Side-chain changes in a minibinder against very short patch repair endonuclease

The target is very short patch repair endonuclease, a bacterial enzyme that nicks DNA at T:G mismatches.

Target sequence: MMSGIRGKDTKPELMIRKALHARGYRYRLHSPAVPGKPDLFLRRYGAAIFVHGCFWHGHDCHLFKLPSTRTEFWQQKIDRNRARDAEVEAALREQGWRRLVIWECALKGKFRKSLDAVLDEVAAWLAGDCRSLEIRGAG

Starting minibinder, 68 residues: NKEAEKVVEELYEEVADLAENGDPNYEAKVRKFIDENAEDIKLFLDLDDEDLEWHKSYMVFFVEQLMQ

In silico complex, binder last:
């Protein structure tokens, strides 16, 4: 979760939020009853959307490389974050919410997709009945 | 580019040190480090100038989360 908890949204969150709004989707930014404090919650679809930074969440992609200095420090922090992500996923499943993760690598860097392509994947998933999806960079 | 990679490694070390020490000036120090090393950070992480501004806030967020 890369949310702007201190009152400032991240650029990837803003990109997704603005694009969804432009396509006519309605969402809530604050849903305290939904596990994991999703970045967006689309009540009509029962869908929790998370926009994850690849480093902070230890995503297996080109944007994450475990630092060679203080390696154990960073490994412990990232393992904790990944464990928390797994707990949130389990809680969402138990409560019957749908889960979508949009990884930073889908929006930034060498293997990024166009924003429209990402939003097309989101729209298709929302319209279908799949419970979970992760959208990542093309490479 | 090994030089750019080393700079990004130093950024993560700075973030960890600021959080561990509870440095009250962490936000300014993070922003200064990134400003002073902007070209290497952009090169290694494949960022444009707008992305770099976001990256500053992201690194400040890291320090704050690690302090918790």
């Amino acid at each position: 979760m890369m949310s702007g908890i201190r009152g400032k949204d991240t650029k990837p969150e803003l990109m997704i939020r603005k694009a969804l709004h432009a396509r006519g989707y309605r969402y809530r930014l604050h849903s305290p009853a939904v596990p994991g404090k999703p970045d967006l919650f689309l009540r009509r679809y029962g869908a929790a959307i998370f926009v994850h930074g690849c480093f902070w969440h230890g995503h297996d992609c080109h944007l994450f490389k475990l630092p060679s200095t203080r390696t154990e420090f960073w490994q412990q922090k990232i393992d904790r974050n990944r464990a928390r992500d797994a707990e949130v996923e389990a809680a969402l499943r138990e409560q019957g919410w749908r889960r979508l993760v949009i990884w930073e690598c889908a929006l930034k860097g060498k293997f990024r997709k166009s924003l429209d392509a990402v939003l097309d994947e989101v729209a298709a998933w929302l319209a279908g009945d799949c419970r979970s999806l992760e959208i990542r960079g093309a490479g | 580019n090994k030089e750019a990679e080393k700079v990004v490694e130093e950024l993560y070390e700075e973030v960890a040190d600021l959080a561990e020490n509870g440095d009250p000036n962490y936000e300014a120090k993070v922003r200064k480090f990134i400003d002073e090393n902007a070209e290497d950070i952009k090169l290694f992480l494949d960022l444009d100038d707008e992305d770099l501004e976001w990256h500053k806030s992201y690194m400040v967020f890291f320090v704050e989360q690690l302090m918790q």

The site on the target combines aromatic residues in helices (F55, W56, F73, W74) with loops rich in positive charge (K65, R70, K108, K110). The binder meets it mainly through helices 1 and 3. All structures and binding outcomes here come from computational prediction, and none was measured. Each candidate is made by mutating the parent sequence, meaning the best binder design up to that point.

1. What does E5K, a charge reversal in helix 1, do? Prediction: The candidate scores about level with the parent sequence, which is retained. Binder E5 forms a salt bridge with target K65, whereas lysine finds no lasting partner. That bridge appears to contribute little in this setting.

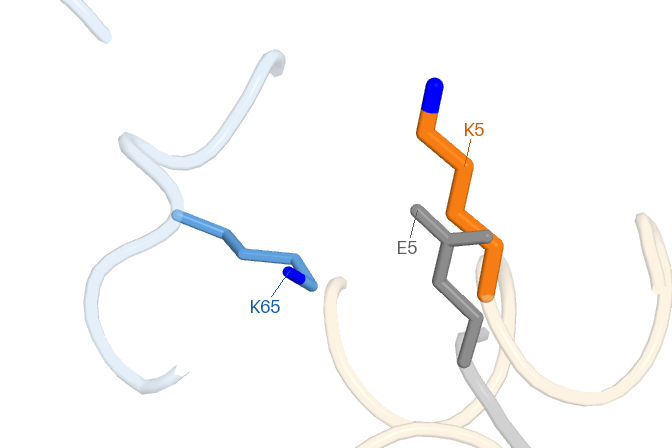
E5K near target K65, with the old side chain in gray, the new one in orange and target residues in blue. Here and below, any dashes link polar atoms that lie close in one sampled model; the discussion ignores those that don't recur across predictions.

2. How does Y12V in helix 1 compare? Prediction: It scores below the parent sequence and is dropped. Binder Y12 rests against target F55, P67 and W74, but with valine the binder cannot be placed reliably. A short, branched side chain probably lacks the reach to cover this nonpolar patch.

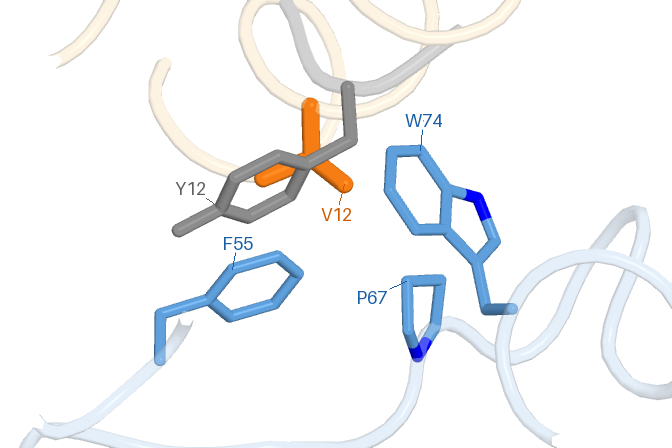
Y12V with target F55, P67 and W74.

3. What follows from E50D, which shortens an acidic side chain in helix 3? Prediction: This candidate scores above the parent sequence and replaces it. Binder E50 has no consistent contact, while D50 sits against target T10. Aspartate keeps the charge with one fewer flexible bond, which may help it settle against the target.

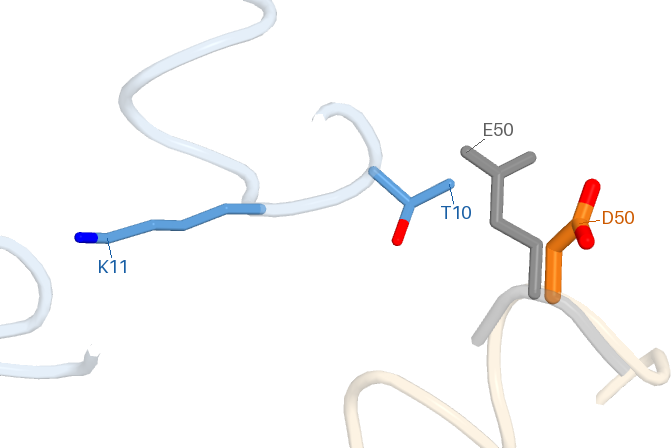
E50D beside target T10 and K11.

4. What happens with A16Q/W54Y, in helices 1 and 3? Prediction: The pair scores far below the parent sequence and is not kept. In the parent, binder A16 lies against target R70, F73 and W74, and binder W54 against target K11, P12 and K108. The candidate has no dependable modelled arrangement. Glutamine may crowd a tight spot, and tyrosine may cover less surface than tryptophan, but their effects cannot be separated.

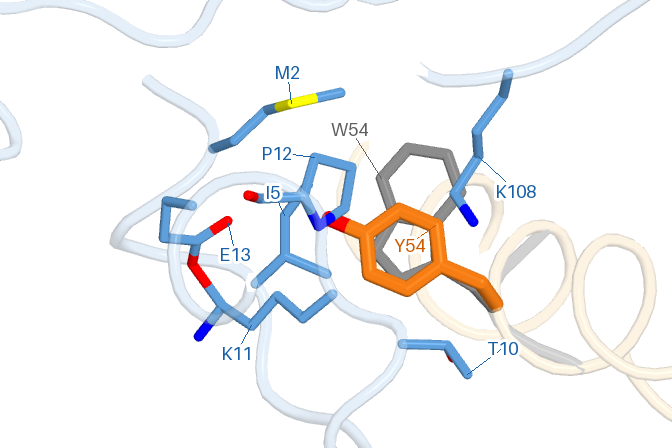
W54Y, overlaid on the parent's pose, with target residues including T10, K11, P12 and K108.

5. Where does D46A, in the loop before helix 3, rank? Prediction: It scores far below the parent sequence, so aspartate stays. Binder D46 touches target K110 and hydrogen bonds to its backbone. With alanine, the binder's placement becomes uncertain. A methyl group cannot accept a hydrogen bond, so the mutation may remove an anchor, along with a negative charge suited to this basic target loop.

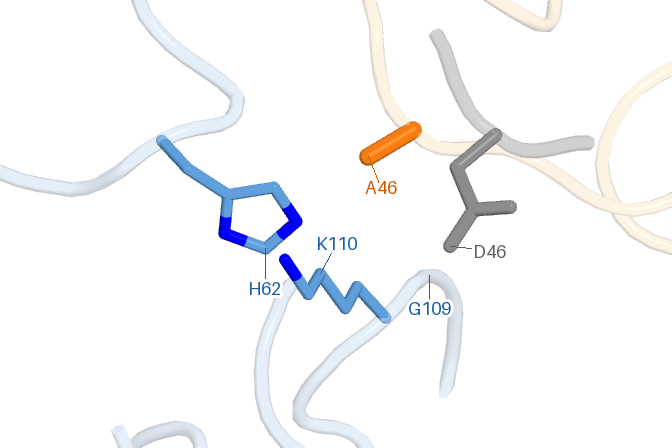
D46A with target H62, G109 and K110.

6. How does E9H/D51L, replacing acids in helices 1 and 3, fare? Prediction: Together these mutations score far below the parent sequence and are discarded. Binder E9 contacts target P67 and hydrogen bonds to the side chain and backbone of target S68, while binder D51 lies against target K108. No trustworthy complex emerges for the candidate. Removing negative charge beside a basic surface is a plausible cause, though neither mutation can be blamed individually.

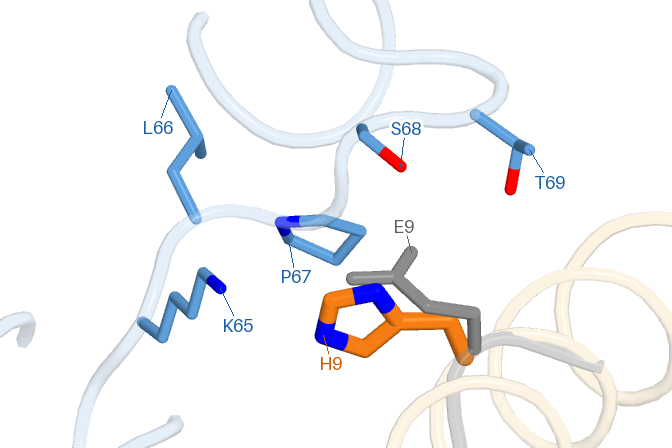
E9H, overlaid on the parent's pose, beside the target stretch from K65 to T69.

7. What is the effect of E9D/L47F, in helix 1 and the loop before helix 3? Prediction: The candidate scores above the parent sequence, and both mutations carry forward. Binder D9 keeps a hydrogen bond to target S68, though it gives up glutamate's backbone bond and its packing against target P67 and S68. Binder L47 has no regular partner, whereas F47 reaches target L63 and K108. Elsewhere, binder E5 now leans on target K65, and binder A16 leaves target F73. The ring's added packing could explain the gain, but this pair does not isolate it.

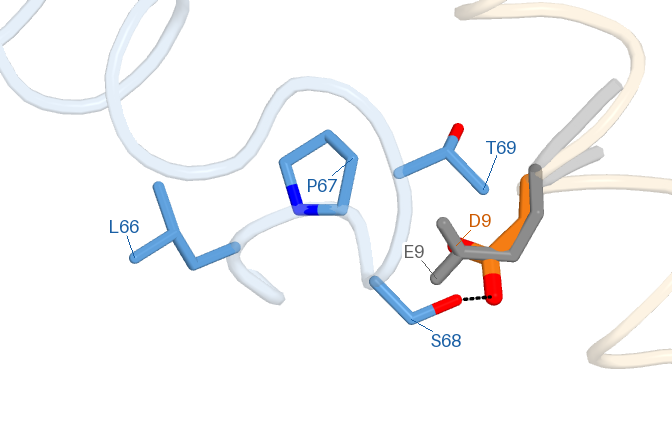
E9D with target L66, P67, S68 and T69.

8. Does S57N in helix 3 change the ranking? Prediction: It scores about the same as the parent sequence and is not adopted. Binder S57 makes no persistent contact, and asparagine only grazes target T10. Exchanging small polar residues at this edge of the interface seems to matter little.

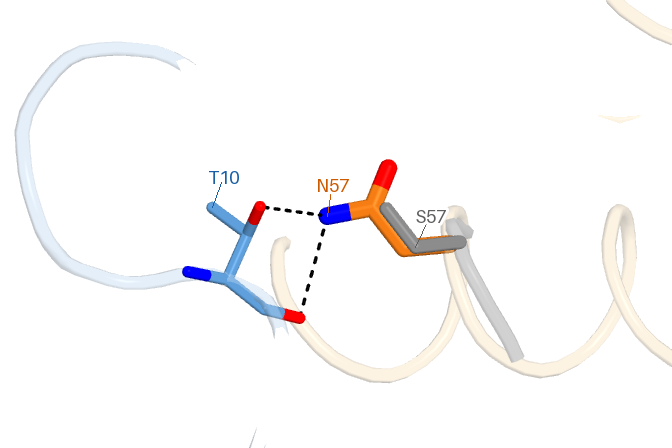
S57N near target T10.

9. What comes of L66Q, near the end of helix 3? Prediction: The result is far below the parent sequence, and leucine remains. Binder L66 nestles among target W56, F73, W74 and K77, while the glutamine candidate yields no reliable placement. A polar amide is probably a poor substitute where aromatic rings and the hydrocarbon stem of a lysine surround the side chain.

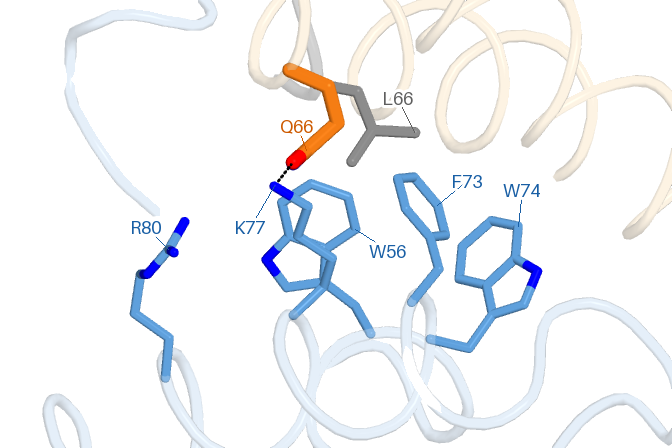
L66Q with target W56, F73, W74, K77 and R80.

10. How does D9A in helix 1 perform? Prediction: Alanine scores below the parent sequence and is set aside. The hydrogen bond from binder D9 to target S68 disappears with nothing in its place, and binder E5 stops resting on target K65. This suggests that the carboxylate helps hold helix 1 against the target loop.

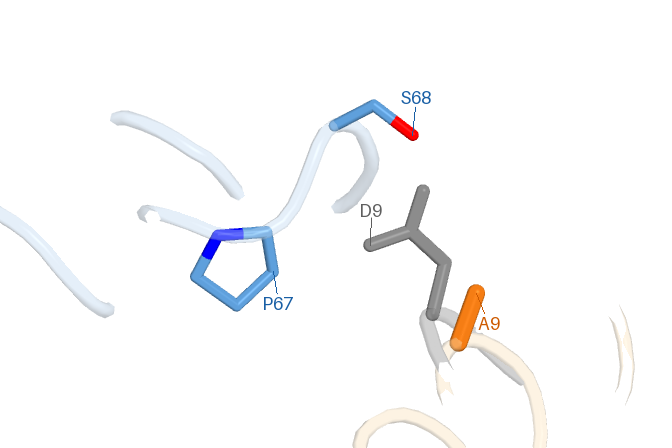
D9A beside target P67 and S68.

11. What about D9S/A16Y, both in helix 1? Prediction: The combination scores far below the parent sequence and goes no further. Binder S9 still hydrogen bonds to target S68. Binder Y16 keeps alanine's contact with target R70 and adds target F73, but the salt bridge from binder E20 to R70 is lost. The bulky ring may disturb that arginine, and the missing charge at binder position 9 may also count. Either way, an added contact does not guarantee a better design.

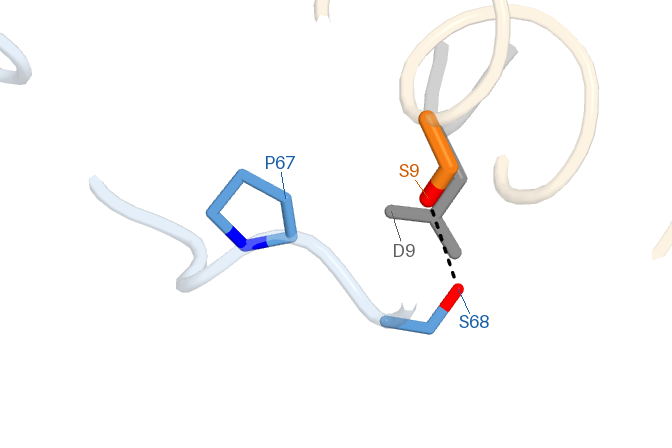
D9S beside target P67 and S68.

12. What happens when F62I puts a branched chain in place of a ring in helix 3? Prediction: The candidate scores far above the parent sequence and becomes the new parent. Binder F62 contacts target F55 and W56, and isoleucine keeps both while also meeting target W74. Nearby, binder Y58 gains a hydrogen bond to the backbone of target F55 and packing against target W56. Isoleucine's shape probably fits the aromatic cluster better, letting its neighbor settle in too.

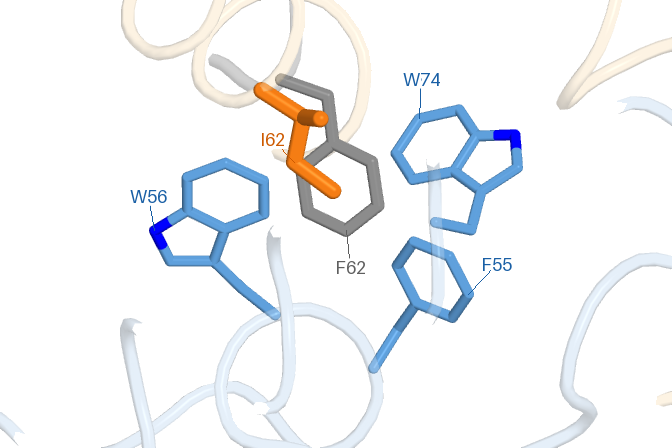
F62I with target F55, W56 and W74.

13. How does I62Q, at the same position, compare? Prediction: Glutamine scores far below the parent sequence, so isoleucine is kept. Of target F55, W56 and W74, only W56 stays in contact with this position. Binder D50 also loses target T10, binder D51 its salt bridge to target K108, and binder Y58 its bond to the backbone of target G53. A polar group here seems to loosen the seating of much of helix 3.

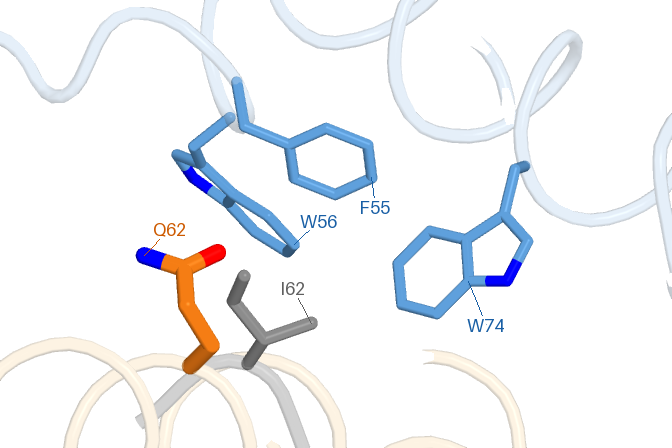
I62Q with target F55, W56 and W74.

14. What does Y58E in helix 3 do? Prediction: It scores below the parent sequence and is rejected. Binder Y58 hydrogen bonds to the backbone of target G53, F55 and W56 and lies against G53 and W56. Glutamate instead sits near the like charge of target E104. Binder W54 picks up target L107, but binder L45 loses target L63, binder D50 loses target T10, and the bridge from binder D51 to target K108 breaks. Lost bonds and local repulsion probably both contribute, even though much of the site is positive.

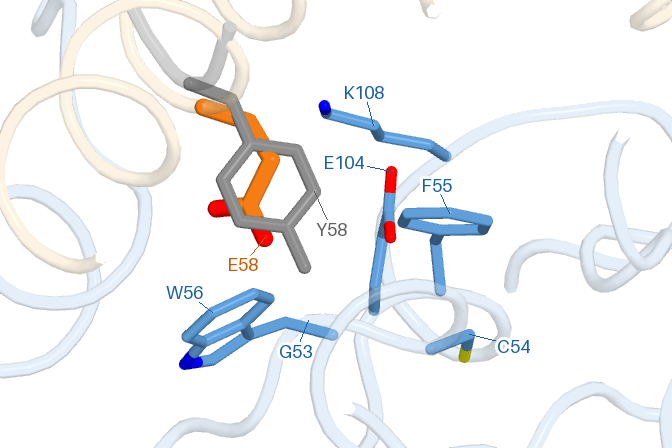
Y58E with target residues including G53, F55, W56 and E104.

15. Where does F47W, a larger ring in the binder loop, land? Prediction: This candidate scores below the parent sequence, leaving phenylalanine in place. Binder F47 touches target L63, K108 and G109, whereas tryptophan retains only L63. Binder L45 also parts from target L63, and binder Y58 loses its bond to the backbone of target F55. The indole may be too large to fit without shifting nearby residues.

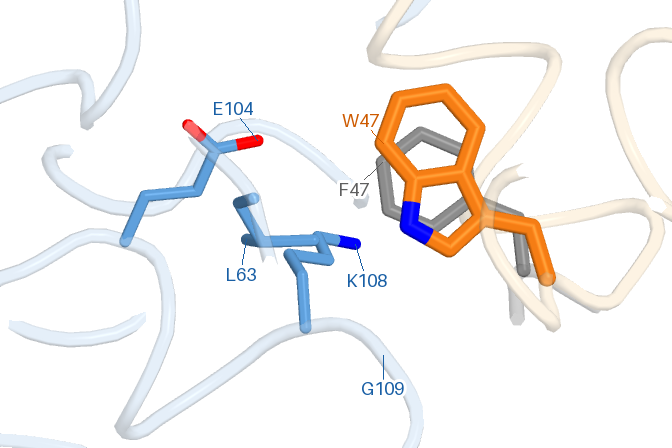
F47W with target L63, E104, K108 and G109.

16. What results from D9Y in helix 1? Prediction: Tyrosine scores below the parent sequence and is not carried forward. In the current parent, binder D9 forms a salt bridge with target K65 and hydrogen bonds to the side chain and backbone of target S68. Y9 lies across target K65, P67 and S68 without those bonds. Binder E5 and F44 lose their packing against target K65, as does binder L45 against target L63. Extra surface apparently does not make up for the acid's polar interactions.

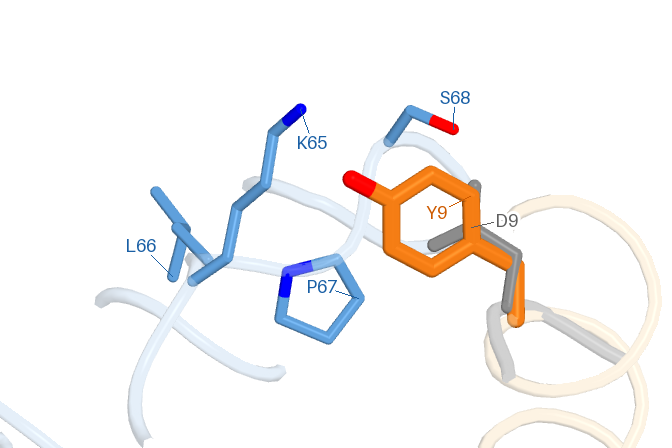
D9Y with target K65, L66, P67 and S68.

17. How does Y12L in helix 1 turn out? Prediction: It scores roughly even with the parent sequence, which stays unchanged. Leucine covers target F55, P67 and W74 as tyrosine does, although binder D9 loses its backbone bond to target S68 and binder A16 loses target W74. Taken with Y12V on an earlier parent, this suggests that nonpolar reach matters more here than an aromatic ring.

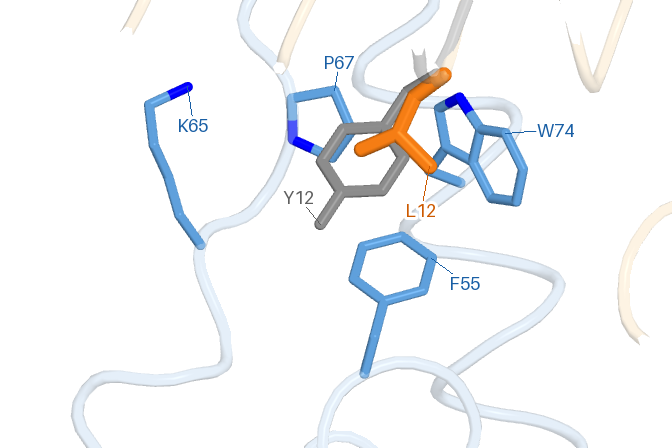
Y12L with target F55, K65, P67 and W74.

18. What is the effect of D40E, which lengthens an acid in helix 2? Prediction: The candidate scores on a par with the parent sequence, so aspartate is retained. Neither side chain engages the target in a sustained way, and the charge is preserved, which is consistent with the lack of change.

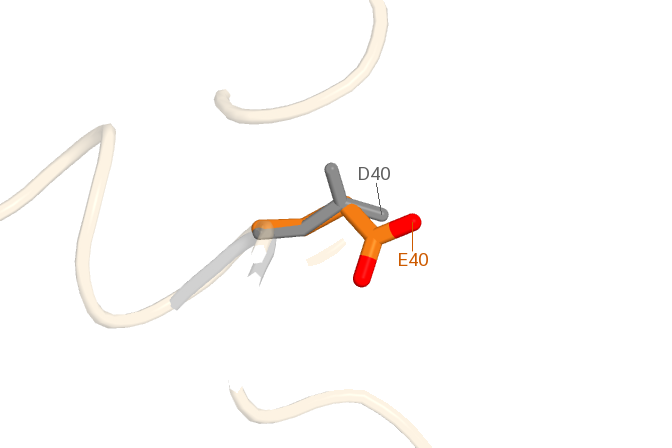
D40E, with no target residue near enough to be drawn.

The best design overall is candidate 12, which carries E9D/L47F/E50D/F62I. It scores far above the starting sequence, and its interface is predicted with confidence.

Final sequence: NKEAEKVVDELYEEVADLAENGDPNYEAKVRKFIDENAEDIKLFLDFDDDDLEWHKSYMVFIVEQLMQ

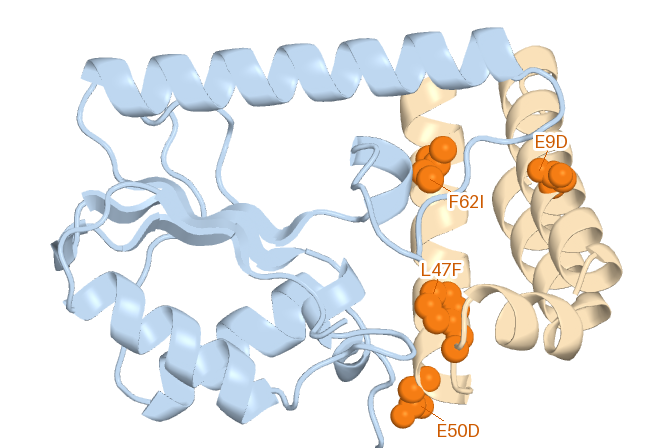
The final complex, with the target in pale blue, the binder in pale orange and the side chains of E9D/L47F/E50D/F62I as orange spheres.

The predictions favor a nonpolar binder surface against the target's aromatic cluster of F55, W56, F73 and W74. On the binder, that means isoleucine at 62, leucine at 66, and tyrosine or leucine at 12, with Y58 alongside to hydrogen bond to the target backbone. Phenylalanine suits binder position 47 better than tryptophan. Small A16 and broad W54 also look worth keeping in the binder, though the evidence comes only from paired mutations.

Around that core, the predictions favor well-placed acids: binder D9 by target K65 and S68, binder D46 by target K110, and binder D50 by target T10. The final model also pairs binder E13, D17 and E20 with target R70, and binder D48 and D51 with the target loop bearing K108 and R112, although none of these is tested alone. The changes tried at binder positions 5, 40 and 57 make little difference. For predicted binding, avoid glutamine at 62 or 66, a side chain as short as valine at 12, removal of the acid at 9 or 46, and a negative charge at 58 beside target E104.